Target, the anti-sigma factor antagonist from Actinomycetota: MDVDISYPGEDAAVVSVRGALDIDTASEVRAAFDTLSDRAVIRIVADLTGLEFCDSIGLSTLIVAHRRCTDAGGWVRIAGPAPFLVRLLSVVGVAEAVSMYKTVDGAVRGDADQLVPPYKDDLAA

Starting minibinder: SSVFERVYEILKEMDPEVAEAFFDFWEEPTEEGLERFLREFAKDNKELEEFVEKIIKHIKGYESEDLKILALAFFVEARDFLKKNQ

Folding the sequences together gives this model.
């Protein structure tokens, strides 16, 4: 698992996560969000294009970061979510609060044509 | 129907005791209520029991809405895990 912070502009940061985000790795991702919070960065793109796995611990780590940013007047946006993450966010009802984008650049700009829509998931199936 | 209703109905068919624990947690979301639901769900599966104990250590200080989100994510993942091992 690999975590990097980059700054595409003065107003936002990108946290890039590669590999697995789970109980064993969540602390590194949390540390990246804590670093940004200490610098008063309240607009964050979570770049998940390299994310291969995310369990419930991983998901909760992202949601806590989002809540922290929105409480401060900012946001967290997701870039490049694989279908499994789109499903999880849609089922748990978080997808309307945490916007998903096809690309990092789209997420940074907030480009409406880059949005990834939530989709229905049948819990009974 | 609400996500609560959908999950509750599935749990009721699986095990009424687990469904009741979920209902009680959802009515008044606390760390203790979540622990009880998670442990009841996982009671017959050692791998799920081990994962649940890790979750319980992780959730210190979570607000009620975050606890609900975790409960739903756990349900989806644990159910998929149980289906995979059938």
């Amino acid at each position: 698992m690999d975590v990097d912070i980059s700054y595409p502009g003065e107003d936002a940061a990108v946290v890039s996560v590669r590999g697995a985000l789970d109980i064993d790795t969540a602390s590194e991702v949390r540390a990246a969000f804590d670093t940004l919070s200490d610098r008063a960065v309240i607009r964050i793109v979570a770049d998940l294009t390299g994310l291969e796995f995310c369990d419930s611990i991983g998901l909760s780590t992202l949601i806590v970061a989002h809540r922290r940013c929105t409480d401060a007047g900012g946001w967290v946006r997701i870039a490049g979510p694989a279908p499994f993450l789109v499903r999880l966010l849609s089922v748990v009802g978080v997808a309307e609060a945490v916007s998903m984008y096809k690309t990092v650049d789209g997420a940074v700009r907030g480009d409406a044509d880059q949005l990834v829509p939530p989709y229905k998931d049948d819990l009974a199936a | 129907s609400s996500v609560f209703e959908r999950v509750y109905e599935i749990l009721k068919e699986m095990d009424p005791e687990v469904a009741e624990a979920f209902f009680d947690f959802w009515e008044e979301p606390t760390e203790e209520g979540l622990e009880r639901f998670l442990r009841e769900f996982a009671k017959d599966n050692k791998e799920l029991e081990e994962f649940v104990e890790k979750i319980i250590k992780h959730i210190k200080g979570y607000e009620s809405e975050d606890l609900k989100i975790l409960a739903l994510a756990f349900f989806v993942e644990a159910r998929d895990f149980l289906k995979k091992n059938q």

All structures and binding effects here were predicted, not measured, and may be mistaken.

## Mutant 1

The binder received tyrosine in place of Phe51 and leucine in place of Lys54, both in helix 4, plus leucine in place of Phe75 in helix 5. Phe51 had rested on the target's Asp55 and Ile57, Lys54 on Ile23, and Phe75 had grazed Leu123. The set was predicted to be deleterious. No reliable complex emerged, leaving the cause unclear.

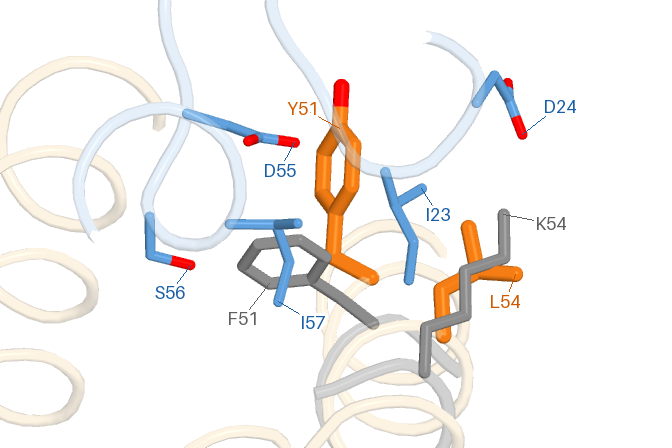
Tyr51 and Leu54 near target Ile23, Asp55 and Ile57, with old side chains gray, new ones orange and target residues blue. Here and below, any dashes link polar atoms that lie close in one sampled model; the text goes by what most predictions agree on, which may be fewer bonds.

## Mutant 2

Helix 5 took tyrosine in place of Leu72, which lay against target Val92, and proline in place of Lys83, which hydrogen-bonded to the backbone of target Ala125. This mutant underperformed in silico. Its placement was uncertain, though proline may have disturbed the helix.

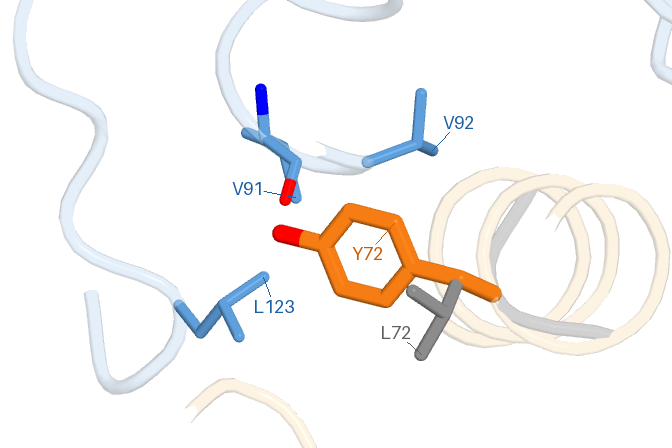
Tyrosine in place of Leu72, overlaid on the parent's pose near target Val91 and Val92.

## Mutant 3

Leucine in place of Phe51 and valine in place of Ile55 shrank two contacts with target Ile57. Phenylalanine in place of Glu65 changed a helix 5 residue that brushed target Arg67. The combination was computed to be unfavorable. It had no dependable pose, perhaps because Ile57 lost nonpolar cover.

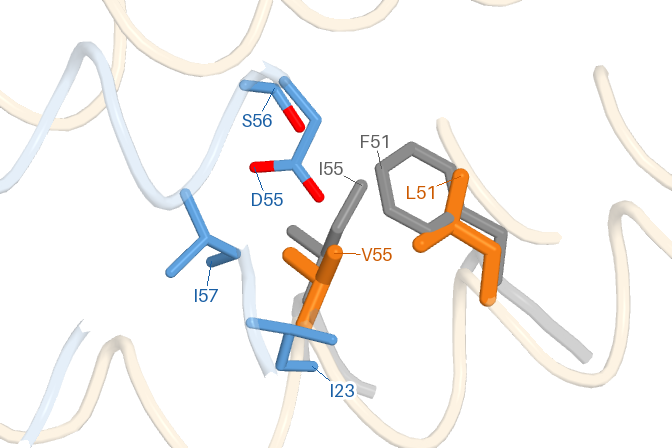
Leu51 and Val55 near target Asp55 and Ile57.

## Mutant 4

Tyrosine in place of Arg6 and methionine in place of Ile10 altered two helix 1 contacts with target Leu123. Threonine in place of Glu77, in helix 5, changed a hydrogen-bond partner of target Ser56. The predicted effect was deleterious. The docking was unresolved, but threonine may be too short to reach Ser56.

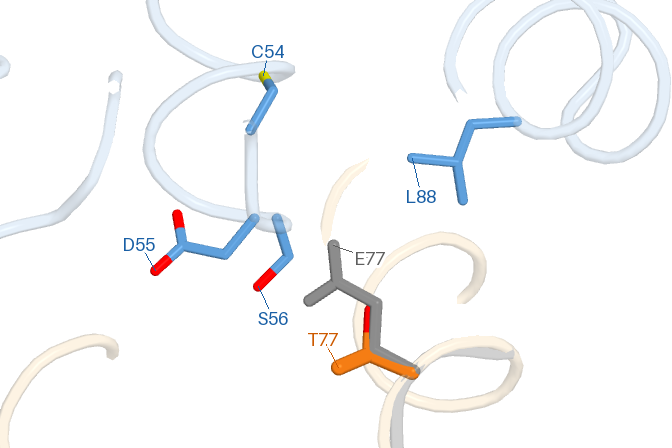
Threonine in place of Glu77, overlaid on the parent's pose near target Asp55 and Ser56.

## Mutant 5

This mutant had isoleucine in place of Val3 (helix 1), leucine in place of Ile55 and glutamine in place of Glu77. The old residues had grazed target Val91, touched Ile57 and bonded to Ser56, respectively. It outperformed in silico and became the parent. Ile3 reached target Leu123, Leu55 stayed on Ile57, and Gln77 hydrogen-bonded to the Cys54 and Ser56 backbones. Removing a negative charge beside target Asp55 may have contributed.

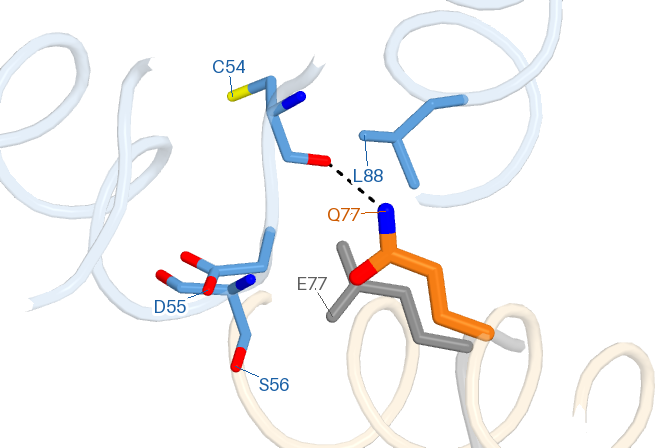
Glutamine in place of Glu77 near target Cys54, Asp55 and Ser56.

## Mutant 6

Tyrosine in place of Phe51, the ring against target Asp55 and Ile57, was tried alone. It was computed to be favorable and was kept. Tyr51 hydrogen-bonded to target Asp55 and Ser56, so its hydroxyl probably suited this polar spot. Mutant 1's result may therefore have reflected its other mutations or its different parent.

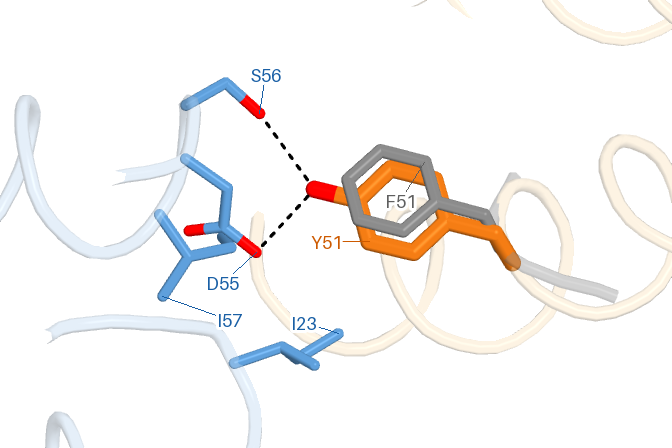
Tyrosine in place of Phe51 near target Asp55, Ser56 and Ile57.

## Mutant 7

Helix 5 received valine in place of Ile69, methionine in place of Gln77 and serine in place of Asp80. Ile69 had touched target Ile63, Val92 and Val94, Gln77 had bonded to the target backbone, and Asp80 had paired with Arg87. The mutant underperformed in silico. The Val92 contact, hydrogen bonds and salt bridge all disappeared, and any of these losses could be responsible.

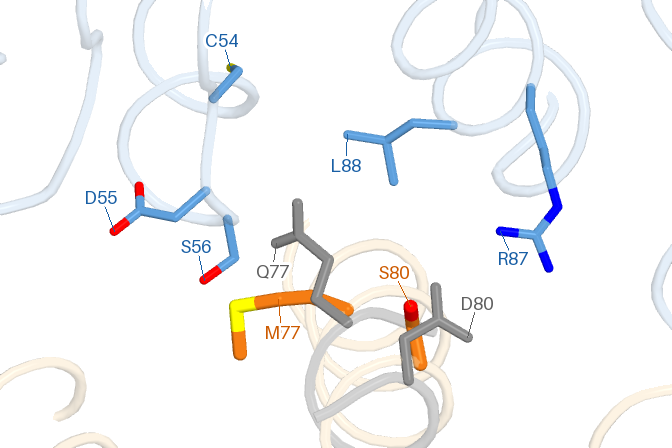
Met77 and Ser80 near target Cys54, Ser56 and Arg87.

## Mutant 8

Lysine in place of Glu63 reversed a loop charge at the fringe of target Arg67, while methionine in place of Leu70 changed a helix 5 contact with Ser56. The pair was predicted to be beneficial and was carried forward. Lys63 remained peripheral, while the Met70 and Phe74 backbones gained hydrogen bonds to target Ser56, and Tyr51 and Gln77 each lost one. Flexible methionine may have let the helix settle better.

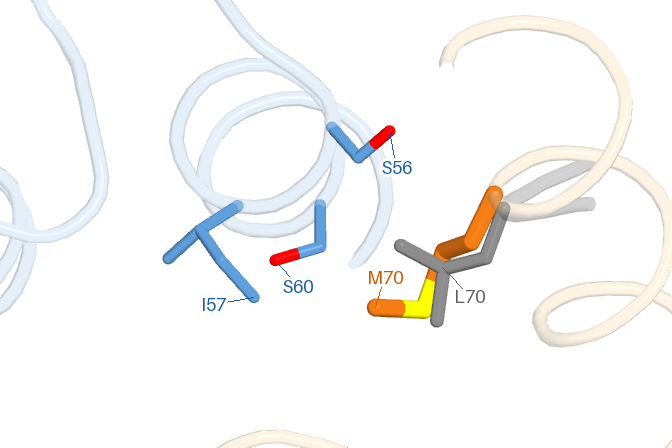
Methionine in place of Leu70 near target Ser56, Ile57 and Ser60.

## Mutant 9

Glycine in place of Ile3, glycine in place of Ala73 and threonine in place of Val76 altered contacts with target Leu123, Ser56, and Leu88 and Val91, respectively. The computed result was strongly unfavorable. No credible pose remained, possibly because nonpolar surface was lost and glycine loosens helices.

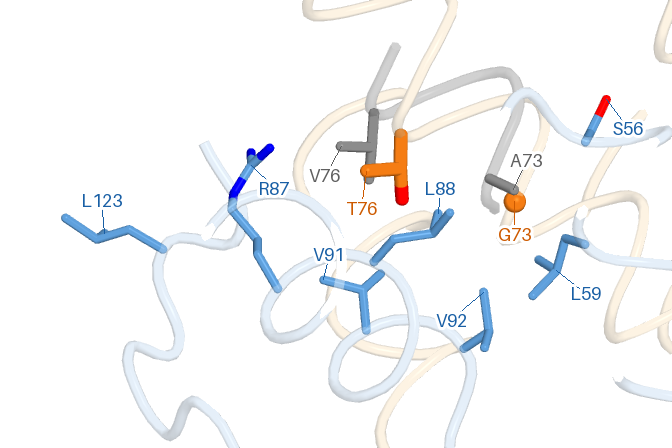
Gly73 and Thr76 near target Ser56, Leu88 and Val91.

## Mutant 10

Arginine in place of Ser2 changed a loop residue with no lasting target contact, and glutamine in place of Arg6 changed the salt-bridge partner of target Asp121. In silico, the mutant underperformed. Arg2 paired with target Asp122 and Gln6 bonded to the Leu123 backbone, but this apparently did not offset losing the Asp121 bridge and two backbone bonds to Ser56.

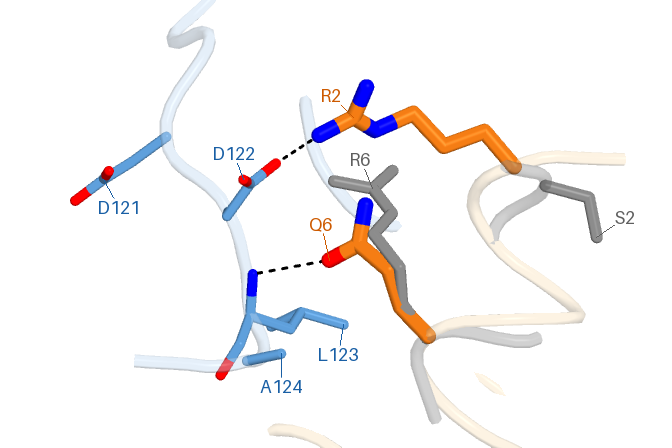
Arg2 and Gln6 near target Asp121, Asp122 and Leu123.

## Mutant 11

The mutations were glutamate in place of Lys63, which skimmed target Arg67, and proline in place of Glu65, which had no stable contact. They were predicted to be deleterious. Neither new residue gripped the target, and binder residues 62, 70 and 74 lost hydrogen bonds, suggesting that helix 5 and its preceding loop had shifted.

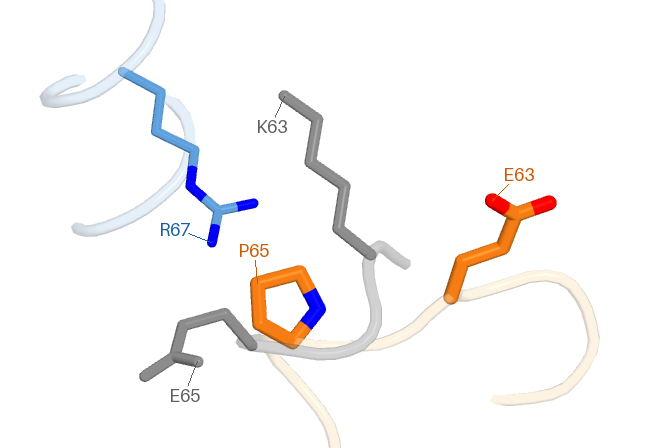
Glu63 and Pro65 near target Arg67.

## Mutant 12

Threonine in place of Ile3 and serine in place of Tyr51 came with arginine in place of Glu65. Ile3 had touched target Leu123, Tyr51 had touched Ile23 and bonded to Asp55, and Glu65 had been free. The mutant underperformed badly in silico. Its pose was undetermined, though serine probably could not span the space that the ring had filled.

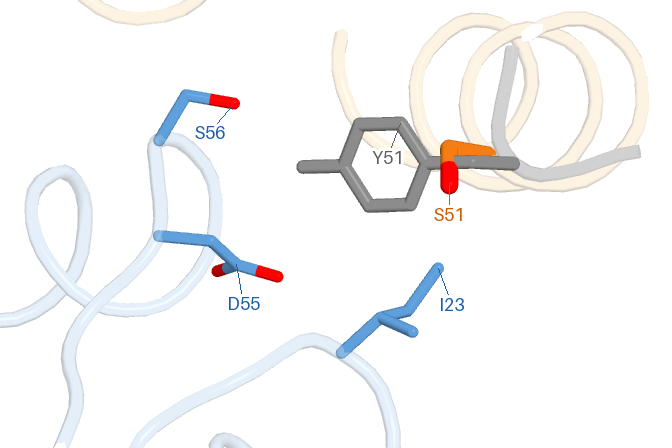
Serine in place of Tyr51 near target Ile23, Asp55 and Ser56.

## Mutant 13

Glutamine in place of Arg6, the partner of target Asp121, was tested by itself. It was computed to be unfavorable. Gln6 again bonded to the target's Leu123 backbone, while Met70 and Phe74 lost their bonds to Ser56. In this parent, the exchange seemed a poor trade.

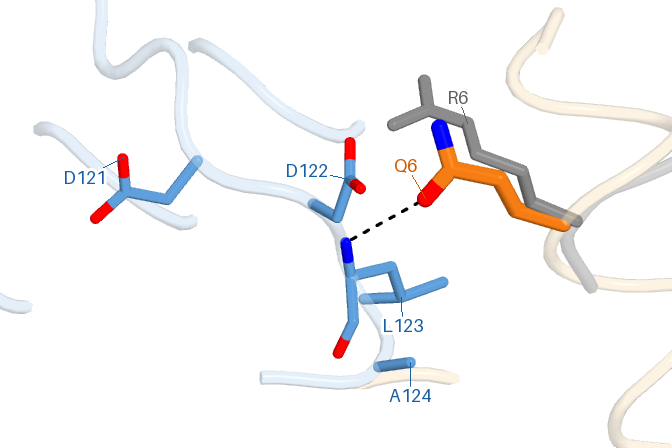
Glutamine in place of Arg6 near target Asp121 and Leu123.

## Mutant 14

Helix 5 took phenylalanine in place of Leu72, isoleucine in place of Phe75 and lysine in place of Arg79. Leu72 had touched target Val92, Phe75 had leaned on Leu123, and Arg79 had bonded to that residue's backbone. The prediction was strongly deleterious. Without a trustworthy pose, the cause stayed open.

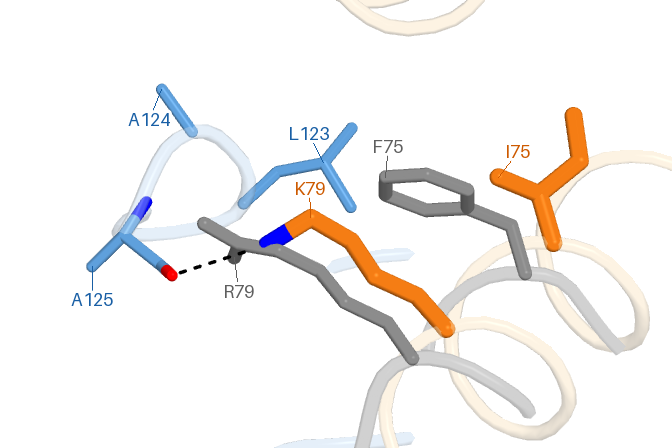
Ile75 and Lys79 near target Leu123, Ala124 and Ala125.

## Mutant 15

Glutamine in place of Arg6 was combined with histidine in place of Lys54 and methionine in place of loop residue Tyr62. Arg6 had paired with target Asp121, Lys54 had touched Ile23 and paired with Asp24, and Tyr62 had bonded to Ser60. This mutant outperformed by a wide margin in silico and became the parent. Gln6 bonded to the target's Leu123 backbone, His54 stayed on Ile23, Met62 lay against Ser60 and Ile63, and Tyr51 gained bonds to the Ser56 and Ile57 backbones. Since Gln6 alone had been unfavorable, the gain probably depended on His54, Met62 or the combination.

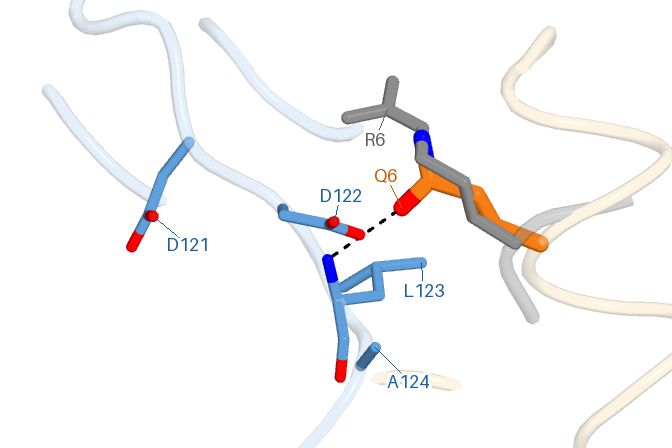
Glutamine in place of Arg6 beside target residues Asp121 to Ala124.

## Mutant 16

Aspartate in place of Glu65 shortened a side chain that by then formed a salt bridge with target Arg67. The mutation was predicted to be neutral and was not kept. Asp65 made no lasting contact, so that bridge probably mattered little.

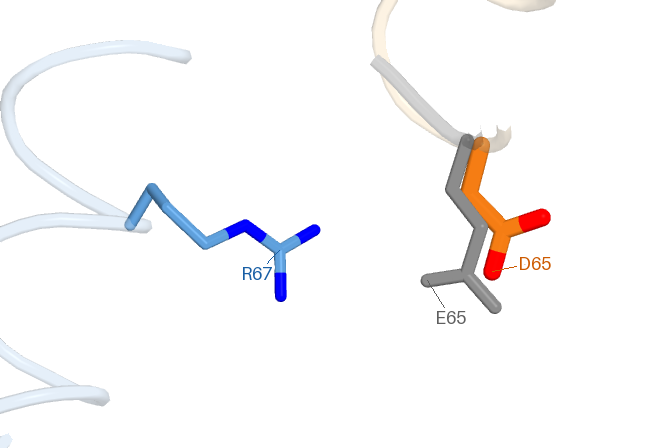
Aspartate in place of Glu65 near target Arg67.

## Mutant 17

This mutant carried lysine in place of Leu55, proline in place of Asp66 (helix 5) and valine in place of Ala73. Leu55 had covered target Ser56 and Ile57, Asp66 had paired with Arg67, and Ala73's backbone had bonded to Ser56. The set was computed to be highly unfavorable. No clear binding mode emerged, and a buried charge, a strained helix or crowding could each explain that.

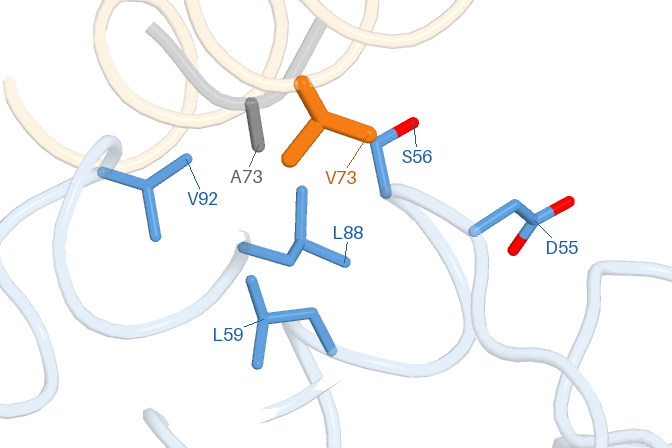
Valine in place of Ala73 near target Ser56, Leu59 and Val92.

## Mutant 18

Tyrosine in place of Val7 and phenylalanine in place of Ile10 enlarged helix 1 residues that grazed and pressed on target Leu123, respectively. Asparagine in place of Phe74 changed a residue whose backbone bonded to target Ser56. The mutant underperformed severely in silico. Neither ring held the target, Asn74 only skimmed Ser56, and Arg79 lost its bond to Leu123. The mutations may have upset the binder's own packing.

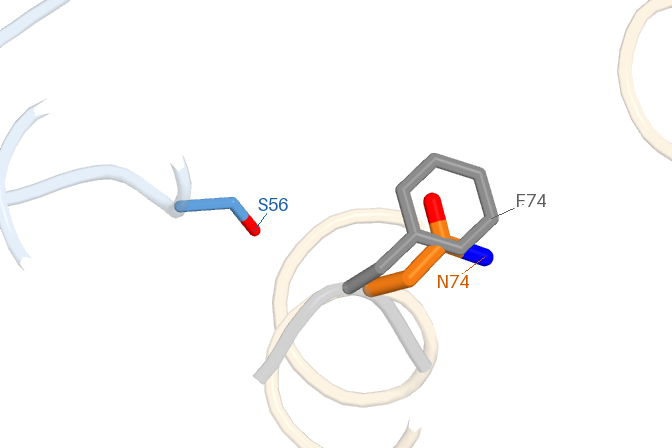
Asparagine in place of Phe74 near target Ser56.

## Mutant 19

Tyrosine in place of Leu72 and methionine in place of Ala73 added bulk where the binder met target Val92 and Ser56. The pair was predicted to be deleterious. Tyr72 added target Val91 and Met73 reached Leu59, Leu88 and Val92, but Ile3 and Gln6 let go of Leu123. The extra volume may have pried that edge away.

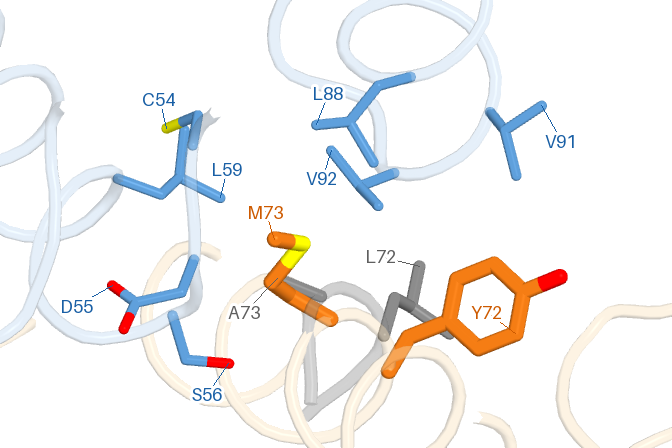
Tyr72 and Met73 near target Leu59, Leu88, Val91 and Val92.

## Overall design and target preferences

Mutant 15 was the best overall, accumulating the mutations of mutants 5, 6, 8 and 15. It far outperformed the starting design in silico, with a confidently modelled interface.

Final sequence: SSIFEQVYEILKEMDPEVAEAFFDFWEEPTEEGLERFLREFAKDNKELEEYVEHLIKHIKGMKSEDLKIMALAFFVQARDFLKKNQ

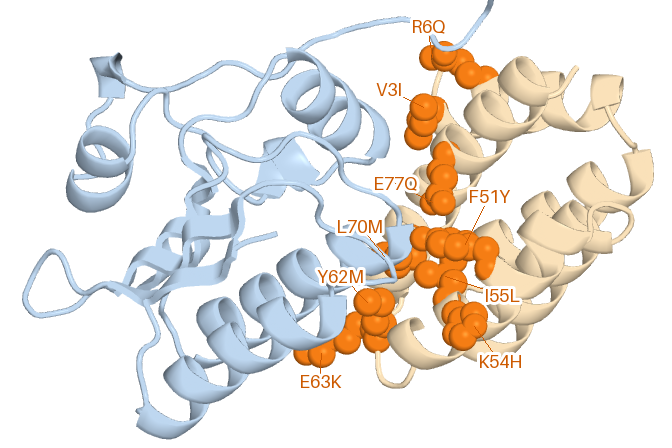
The final complex, with the target pale blue, the binder pale orange and side chains that differ from the start as orange spheres.

The predictions favored a binder centered on the target's Asp55, Ser56 and Ile57, with tyrosine at binder position 51 for packing and hydrogen bonds, nonpolar Leu55 beside it, and neutral, polar glutamine at 77. The best design covered the target's Ile63, Val92 and Val94 with the flexible or aliphatic Met62, Ile69, Met70 and Leu72. It met target Ile23 with His54 and Arg67 with acidic Asp66, and held Leu123 through Ile3, Ile10 and hydrogen bonds from Gln6 and Arg79. Apart from Tyr51, the favored residues arrived in groups, so their individual value remained uncertain.

The predictions disfavored mutants with smaller residues at binder position 51, rings at 72, replacements for Ala73 or prolines in helix 5, though each came with other mutations. Extra contacts or salt bridges did not guarantee a predicted gain, particularly when bonds to target Ser56 or the hold on Leu123 were lost.